Student: What is the target, and where does the binder sit?

Tutor: It is a nucleotidyltransferase domain-containing protein from Planctomycetota, possibly just one domain. The site spans helices, strands and loops, mixing charged and hydrophobic side chains.

Student: Here is the target: MIEKAHVNGNGADRHLLAQCKAAICEVAPEAHVVLYGSRARGDARDDSDYDLLVLVDREVDVSLERAIVDRLAPLEARTGKALTTLVYNRTQWNSPLYRAMPLHQSVAREGRTL

And the starting nanobody, numbered sequentially rather than by an antibody scheme: EVQLVESGGGLVQPGGSLRLSCTTSTSISSLLSAGWYRQAPGKQRELVASIYYNGKTIYADSMKGRFTISRDNARNTVFLEMNNLTTEDTAVYYCNAKLFSLLSGRRRYWGQGTQVTVSS

In silico complex, binder last:
Amino acid sequence: MIEKAHVNGNGADRHLLAQCKAAICEVAPEAHVVLYGSRARGDARDDSDYDLLVLVDREVDVSLERAIVDRLAPLEARTGKALTTLVYNRTQWNSPLYRAMPLHQSVAREGRTL
Amino acid sequence: EVQLVESGGGLVQPGGSLRLSCTTSTSISSLLSAGWYRQAPGKQRELVASIYYNGKTIYADSMKGRFTISRDNARNTVFLEMNNLTTEDTAVYYCNAKLFSLLSGRRRYWGQGTQVTVSS
């Protein structure tokens, strides 16, 4: 079996992403979390942010977004990495209006489910 | 569109102090968070400090004790007070703001950065 070239080099990213997923799911256990942007494309360099899409099965309000940010803030403090989320209701995300967004097309093209 | 304008960088001797300012084009009280990151030559951009919607402050573990983040909501300004600076603090310092999710899909903004140089 041929070993993947970057398995050991990506261990820190996989660990951080697992921690992000766990933290988000403590707030919204059914959340579908997708990495997108330069980290998902594989063209990130040393200073790239982590962009996370969070799809939930409830209405998204200020309280939910605040709770997610509160759970991610300690990870940012420990790692020094910028962790940014976009939070949407899953049904609305799959609606024609949202499917027309450039972001939706980027996530469909390059997103990686966590 | 949110604009962030940093100021207050410059040259300072080791042991010195600087105060950075970031003025936002939107109300600070409407943000999820605002904060400061820095990038030294050849290094990854790293968190320095953030102040959150509820006034809570978070500092990167490596920065504790020397830096203080604060805000003035009436002037839409976030500050970083840096004390006892060393050459290892030399970097471009960037202001960052995180917003609530919107239809546009954009929820964070970066300033252009301000240079801090600590040298004898």
């Amino acid at each position: 079996m041929i070993e993947k070239a970057h398995v050991n080099g990506n261990g820190a990213d996989r660990h951080l992403l697992a921690q992000c997923k766990a933290a988000i799911c403590e707030v919204a256990p059914e959340a579908h979390v997708v990495l997108y942007g330069s980290r998902a494309r594989g063209d990130a360099r040393d200073d790239s942010d982590y962009d996370l899409l969070v799809l939930v099965d409830r209405e998204v309000d200020v309280s939910l977004e605040r709770a997610i940010v509160d759970r991610l803030a300690p990870l940012e403090a420990r790692t020094g990495k910028a962790l940014t989320t976009l939070v949407y209701n899953r049904t609305q995300w799959n609606s024609p209006l949202y499917r027309a967004m450039p972001l939706h097309q980027s996530v469909a093209r390059e997103g990686r489910t966590l | 569109e949110v604009q962030l304008v940093e100021s207050g960088g410059g040259l300072v001797q080791p042991g010195g102090s600087l105060r950075l300012s970031c003025t936002t084009s939107t109300s600070i009280s409407s943000l999820l968070s605002a904060g400061w990151y820095r990038q030294a030559p050849g290094k990854q951009r790293e968190l320095v400090a953030s102040i959150y919607y509820n006034g809570k402050t978070i500092y990167a573990d490596s920065m504790k004790g020397r830096f203080t983040i604060s805000r003035d909501n009436a002037r839409n300004t976030v500050f970083l007070e840096m004390n006892n600076l060393t050459t290892e603090d030399t970097a471009v310092y960037y202001c960052n703001a995180k917003l609530f999710s919107l239809l546009s899909g954009r929820r964070r903004y970066w300033g252009q950065g301000t240079q801090v140089t600590v040298s004898s």

What is the evidence?

Tutor: All structures and binding changes are computed, not measured. Each mutant is compared with the running best, initially this nanobody.

Student: What does Y53F in CDR2 do?

Tutor: Predicted affinity decreases. The binder's Tyr53 lies against target Arg66 and Asp70, hydrogen-bonding to the aspartate. Phenylalanine keeps only the Arg66 contact, suggesting the hydroxyl matters.

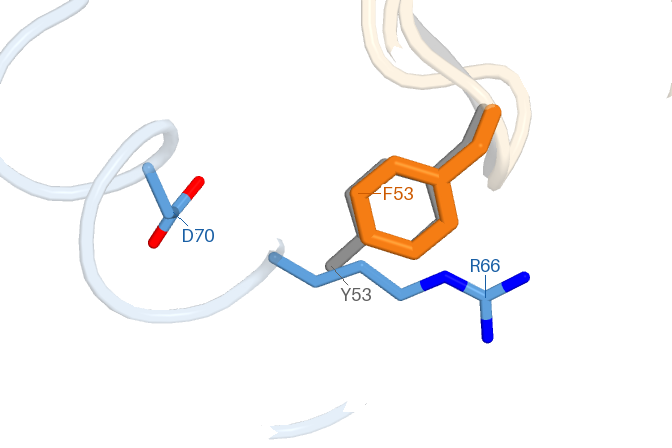
Y53F near target Arg66 and Asp70, with the old side chain gray, the new one orange and target residues blue. The close-ups each come from a single predicted structure, whose polar contacts are dashed; the description keeps to bonds found in a majority of the models.

Student: And Y53N?

Tutor: It also lowers predicted affinity. Asparagine hydrogen-bonds to target Arg66 but leaves Asp70, which pairs with binder Lys56 instead. A short polar group apparently cannot replace the ring and its hydroxyl.

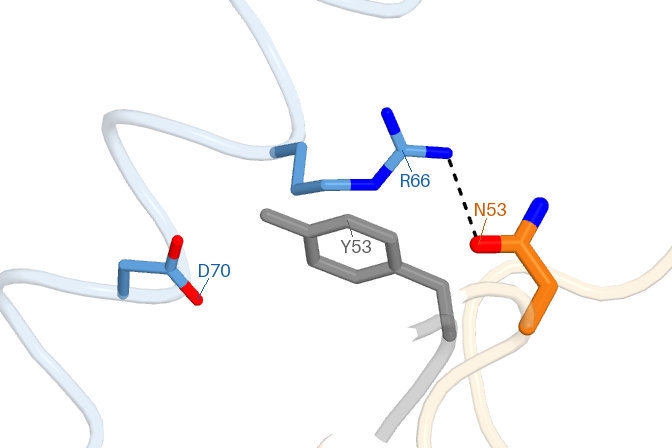
Y53N near target Arg66 and Asp70.

Student: What about L102P in CDR3?

Tutor: Predicted affinity decreases sharply, and the pose becomes uncertain. Binder Leu102 only grazes target Tyr88, so proline's constraint on the backbone is a likelier cause than lost packing.

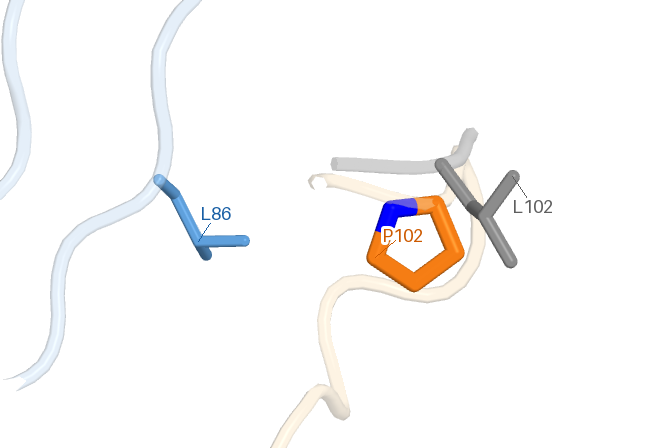
L102P near target Leu86.

Student: Suppose S101G and L103E come together?

Tutor: There is a large decrease in predicted affinity, with no reliable pose. Binder Ser101 hydrogen-bonds to target Glu65 and the Val87 backbone, while binder Leu103 has no stable partner. Glycine could loosen that anchor, but the two effects cannot be separated.

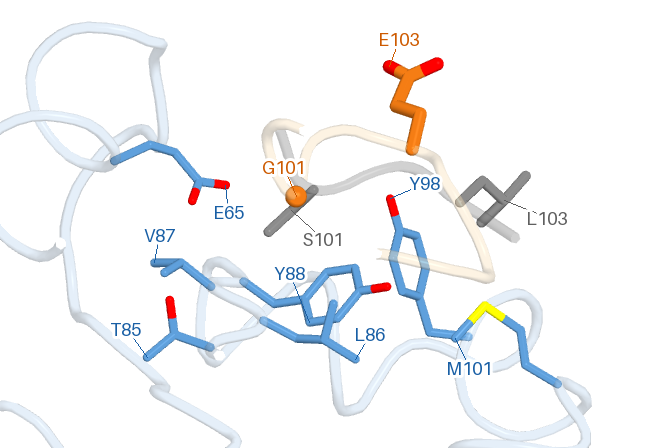
S101G and L103E near target Glu65, Leu86, Val87 and Tyr88.

Student: How does S101N alone fare?

Tutor: Predicted affinity decreases. Asparagine retains the contacts with target Leu86 and Val87 and its own backbone bond to Glu65, but loses the side-chain bond to that glutamate. Serine's short hydroxyl seems better placed.

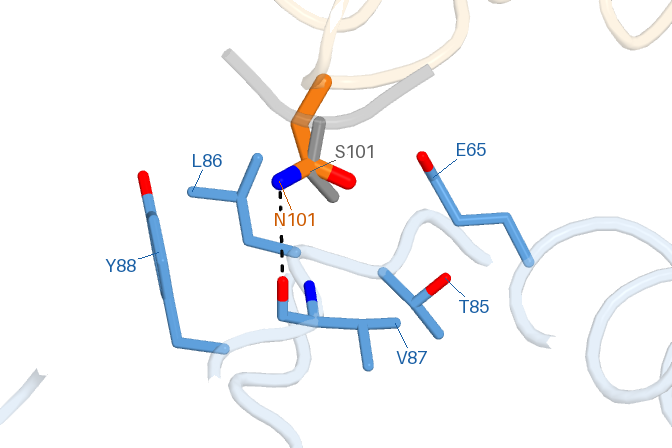
S101N near target Glu65, Leu86 and Val87.

Student: What happens with L32Y in CDR1?

Tutor: Predicted affinity decreases greatly, and the binder cannot be placed with confidence. Its Leu32 nestles against the target helix at Glu65, Arg66 and Val69, where tyrosine may be too bulky.

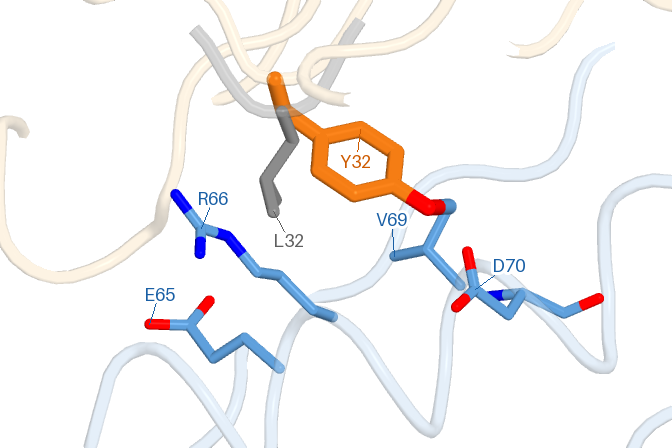
L32Y near target Glu65, Arg66 and Val69.

Student: And I58L with F100Y?

Tutor: Predicted affinity increases, and both enter the running best. Binder Leu58 meets target Ala73 and Ala77 just as isoleucine does. Binder Tyr100 preserves the packing against target Val62, Glu65 and Arg66 and adds a hydrogen bond to Arg66. That bond may help, but other contacts shift too, and neither mutation is tested alone.

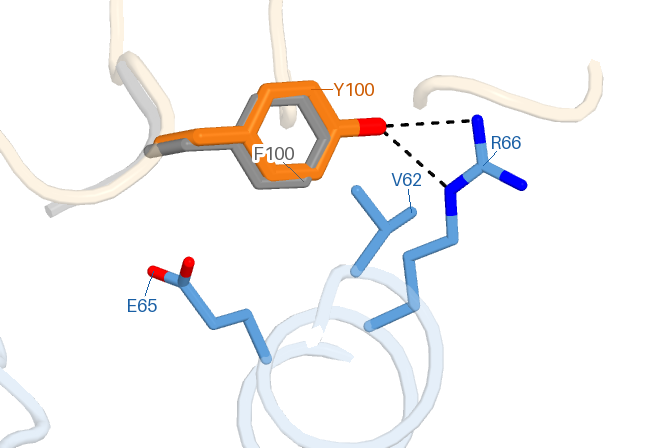
F100Y near target Val62, Glu65 and Arg66.

Student: What about Y52F with S101D?

Tutor: The pair brings a steep decrease in predicted affinity and a doubtful pose. In the running best, Tyr52 rests on target Val69 and Ala73, and Ser101 bonds to target Glu65. Aspartate could repel that glutamate, though the blame cannot be assigned.

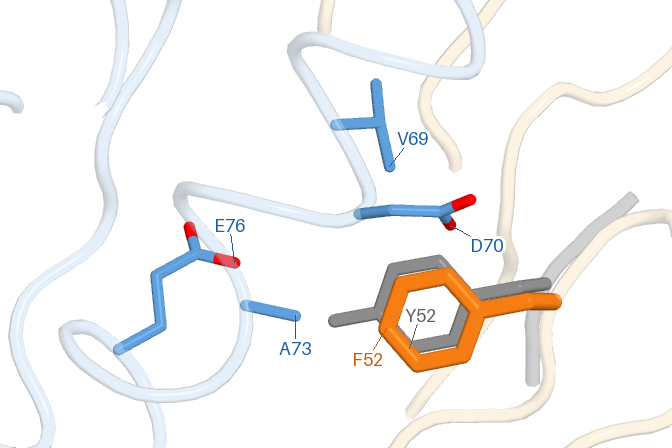
Y52F near target Val69, Ala73 and Glu76.

Student: What does Y100R do?

Tutor: Predicted affinity decreases substantially. Arginine forms a salt bridge with target Glu65 but gives up the packing and hydrogen bond with Arg66. A neutral ring probably suits that positive neighbour better.

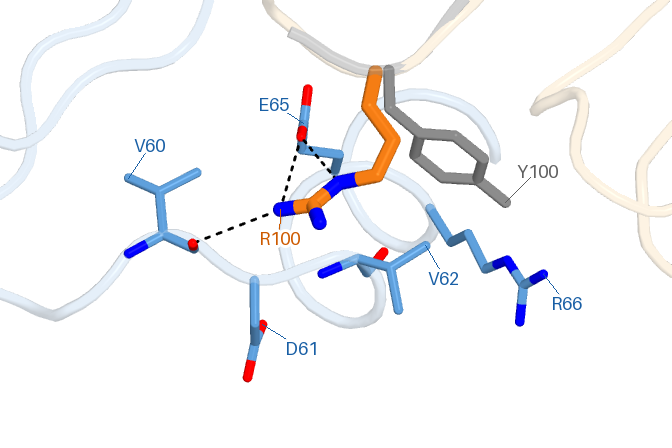
Y100R near target Val62, Glu65 and Arg66.

Student: And Y59S in CDR2?

Tutor: Predicted affinity is essentially unchanged, so the running best keeps Tyr59. Either side chain merely brushes target Ala77, consistent with a peripheral position.

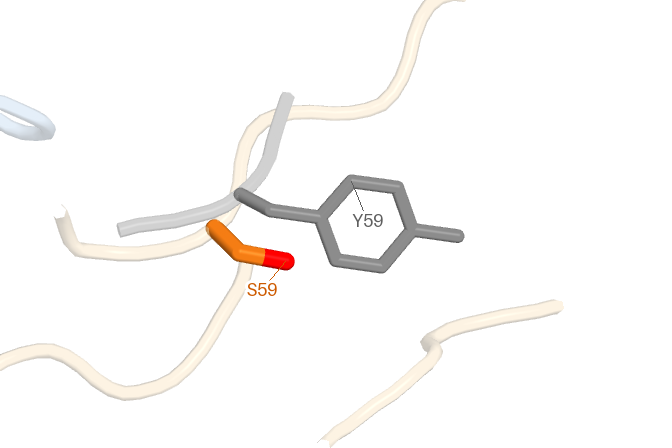
Y59S, with no target residue close enough to be drawn.

Student: How about Y100W?

Tutor: The decrease in predicted affinity is large. Tryptophan still covers target Val62, Glu65 and Arg66 but lacks the hydrogen bond, and binder Leu32 loses its contact with Arg66. Phenylalanine lacks that bond too, so the bigger ring may also disturb its neighbours.

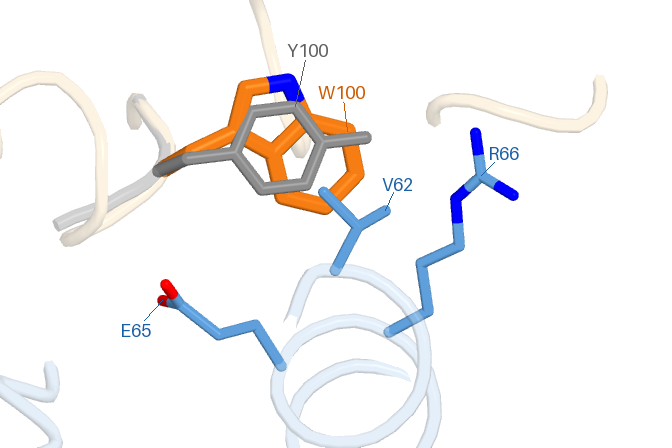
Y100W near target Val62, Glu65 and Arg66.

Student: And Y100K?

Tutor: Predicted affinity decreases heavily. Lysine scarcely reaches target Val62 and Glu65 and loses Arg66 altogether. As with arginine, a flexible, positive chain seems a poor substitute for the ring.

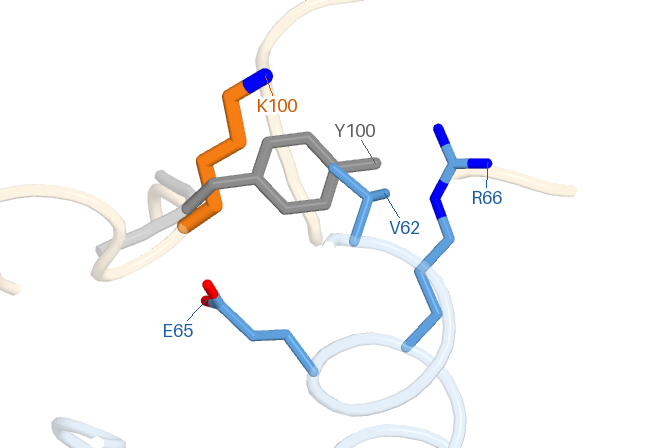
Y100K near target Val62, Glu65 and Arg66.

Student: What follows from Y53K with R108K?

Tutor: A large decrease in predicted affinity, without a trustworthy pose. The pair replaces binder Tyr53, which bonds to target Asp70, and CDR3's Arg108, which pairs with target Glu76 and contacts Ala82, Leu83 and Thr84. Losing Tyr53 fits the earlier results, but either mutation could contribute.

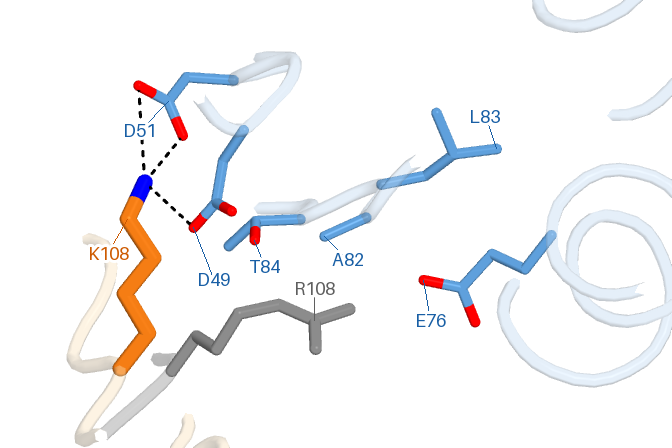
R108K near target Glu76, Ala82, Leu83 and Thr84.

Student: What does L102P do in the current running best?

Tutor: Predicted affinity decreases, though less than before. Binder Leu102 now makes a backbone hydrogen bond to target Tyr88, and proline keeps it. Binder Gln39 loses its bond to target Asp47, but the local contacts do not explain the decline.

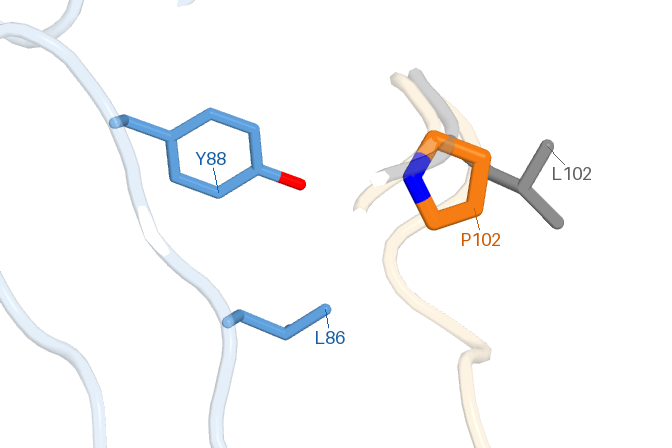
L102P near target Leu86 and Tyr88.

Student: And R108S?

Tutor: Predicted affinity increases, making this mutant the running best. Serine touches only target Thr84, giving up the Glu76 salt bridge, the Ala82 packing and the bonds to Leu83 and Thr84. Meanwhile, binder Tyr52 regains a hydrogen bond to Glu76. The lost contacts do not explain a gain; perhaps arginine crowds a region that binder Lys98 already serves.

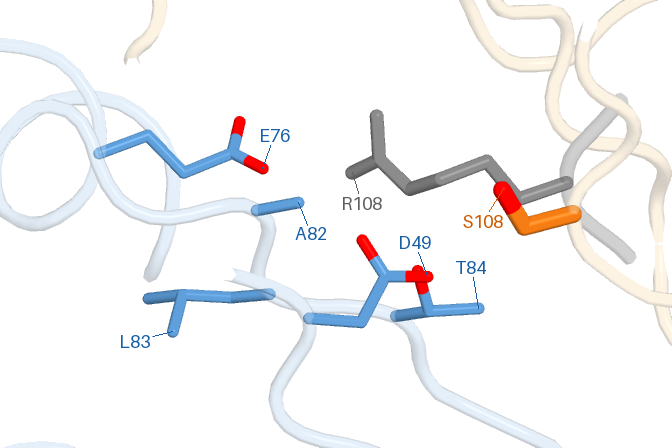
R108S near target Glu76, Ala82, Leu83 and Thr84.

Student: What about Y52L in CDR2?

Tutor: It increases predicted affinity and joins the running best. Leucine keeps the contact with target Ala73, shedding the Val69 packing and Glu76 hydrogen bond. Binder Leu47 now reaches target Ala77, and binder Arg45 settles against target Asp47, so the smaller side chain may let the framework seat better.

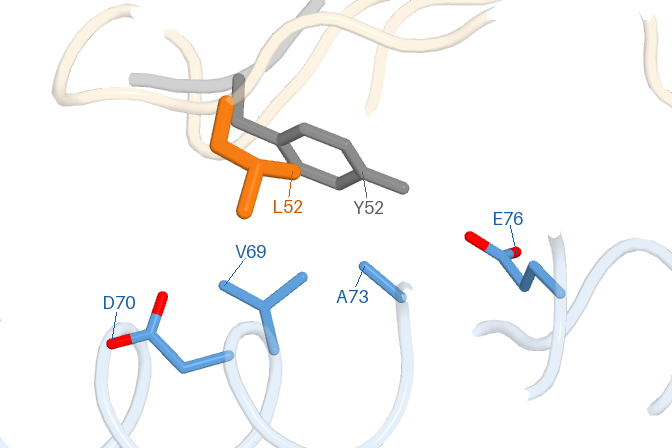
Y52L near target Val69, Ala73 and Glu76.

Student: And S30G with S108R?

Tutor: Together they decrease predicted affinity. Binder position 30, in CDR1, has no lasting target contact either way. Binder Arg108 recovers its salt bridge to target Glu76 and neighbouring contacts, while binder Tyr100 loses its bond to target Arg66. This agrees with R108S, although glycine may contribute.

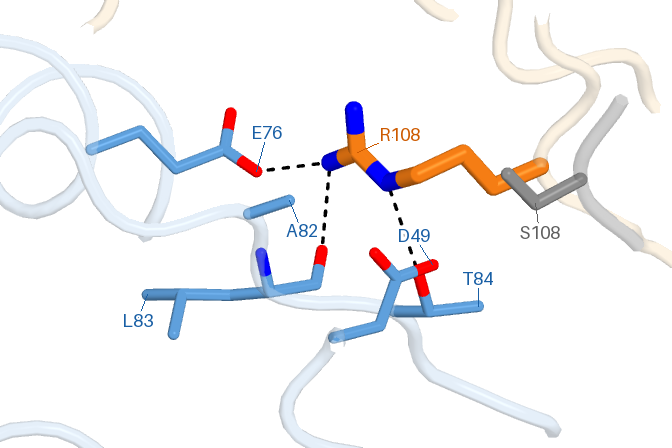
S108R near target Glu76, Ala82, Leu83 and Thr84.

Student: What does K56R in CDR2 do?

Tutor: Predicted affinity holds about steady, and the running best keeps Lys56. That lysine has no consistent partner, and arginine only skims target Asp70 and Pro74, apparently too lightly to matter.

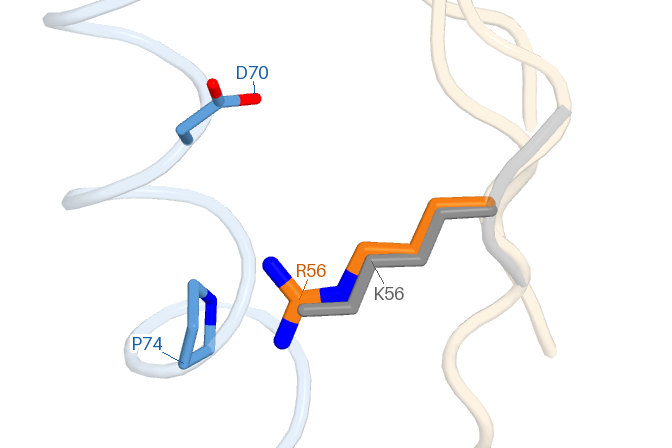
K56R near target Asp70 and Pro74.

Student: Which design is best overall?

Tutor: The one carrying Y52L, I58L, F100Y and R108S. Its predicted affinity is far above the starting nanobody's, and its interface is modelled with confidence.

Its sequence is: EVQLVESGGGLVQPGGSLRLSCTTSTSISSLLSAGWYRQAPGKQRELVASILYNGKTLYADSMKGRFTISRDNARNTVFLEMNNLTTEDTAVYYCNAKLYSLLSGRRSYWGQGTQVTVSS

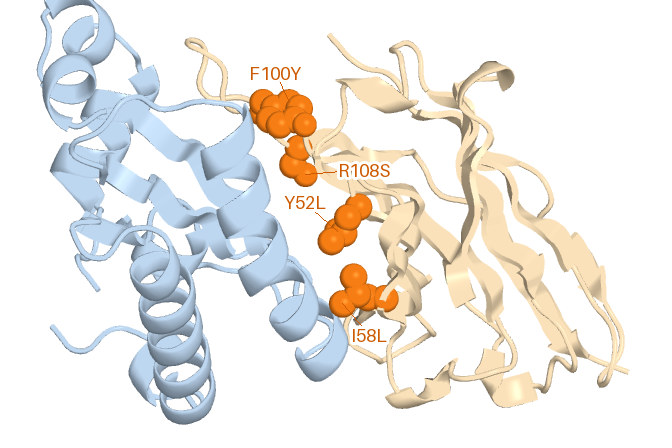
The final complex, with the target pale blue, the binder pale orange and side chains that differ from the start as orange spheres.

Student: So what does this target want from a binder?

Tutor: The predictions favor close-fitting, neutral side chains along the target helix from Val62 to Ala77. On the binder, that means leucine at 32 and 52, and tyrosines at 53 and 100 that hydrogen-bond to target Asp70 and Arg66 respectively. Binder Leu58 fits too, though its own contribution is unknown. Binder Ser101 supplies a small hydroxyl for target Glu65, and serine is preferred to arginine at binder position 108.

The modelled interface also uses salt bridges from binder Arg45, Lys98 and Arg107 to target Asp49, Glu76 and Asp51 respectively, although no mutant tests those positions. Binder positions 56 and 59 tolerate the changes tried.

The predictions argue against tyrosine at binder position 32, tryptophan or positive charge at 100, proline at 102, and replacing Tyr53 or Ser101. They favor overall fit, even when it costs a salt bridge or hydrogen bond.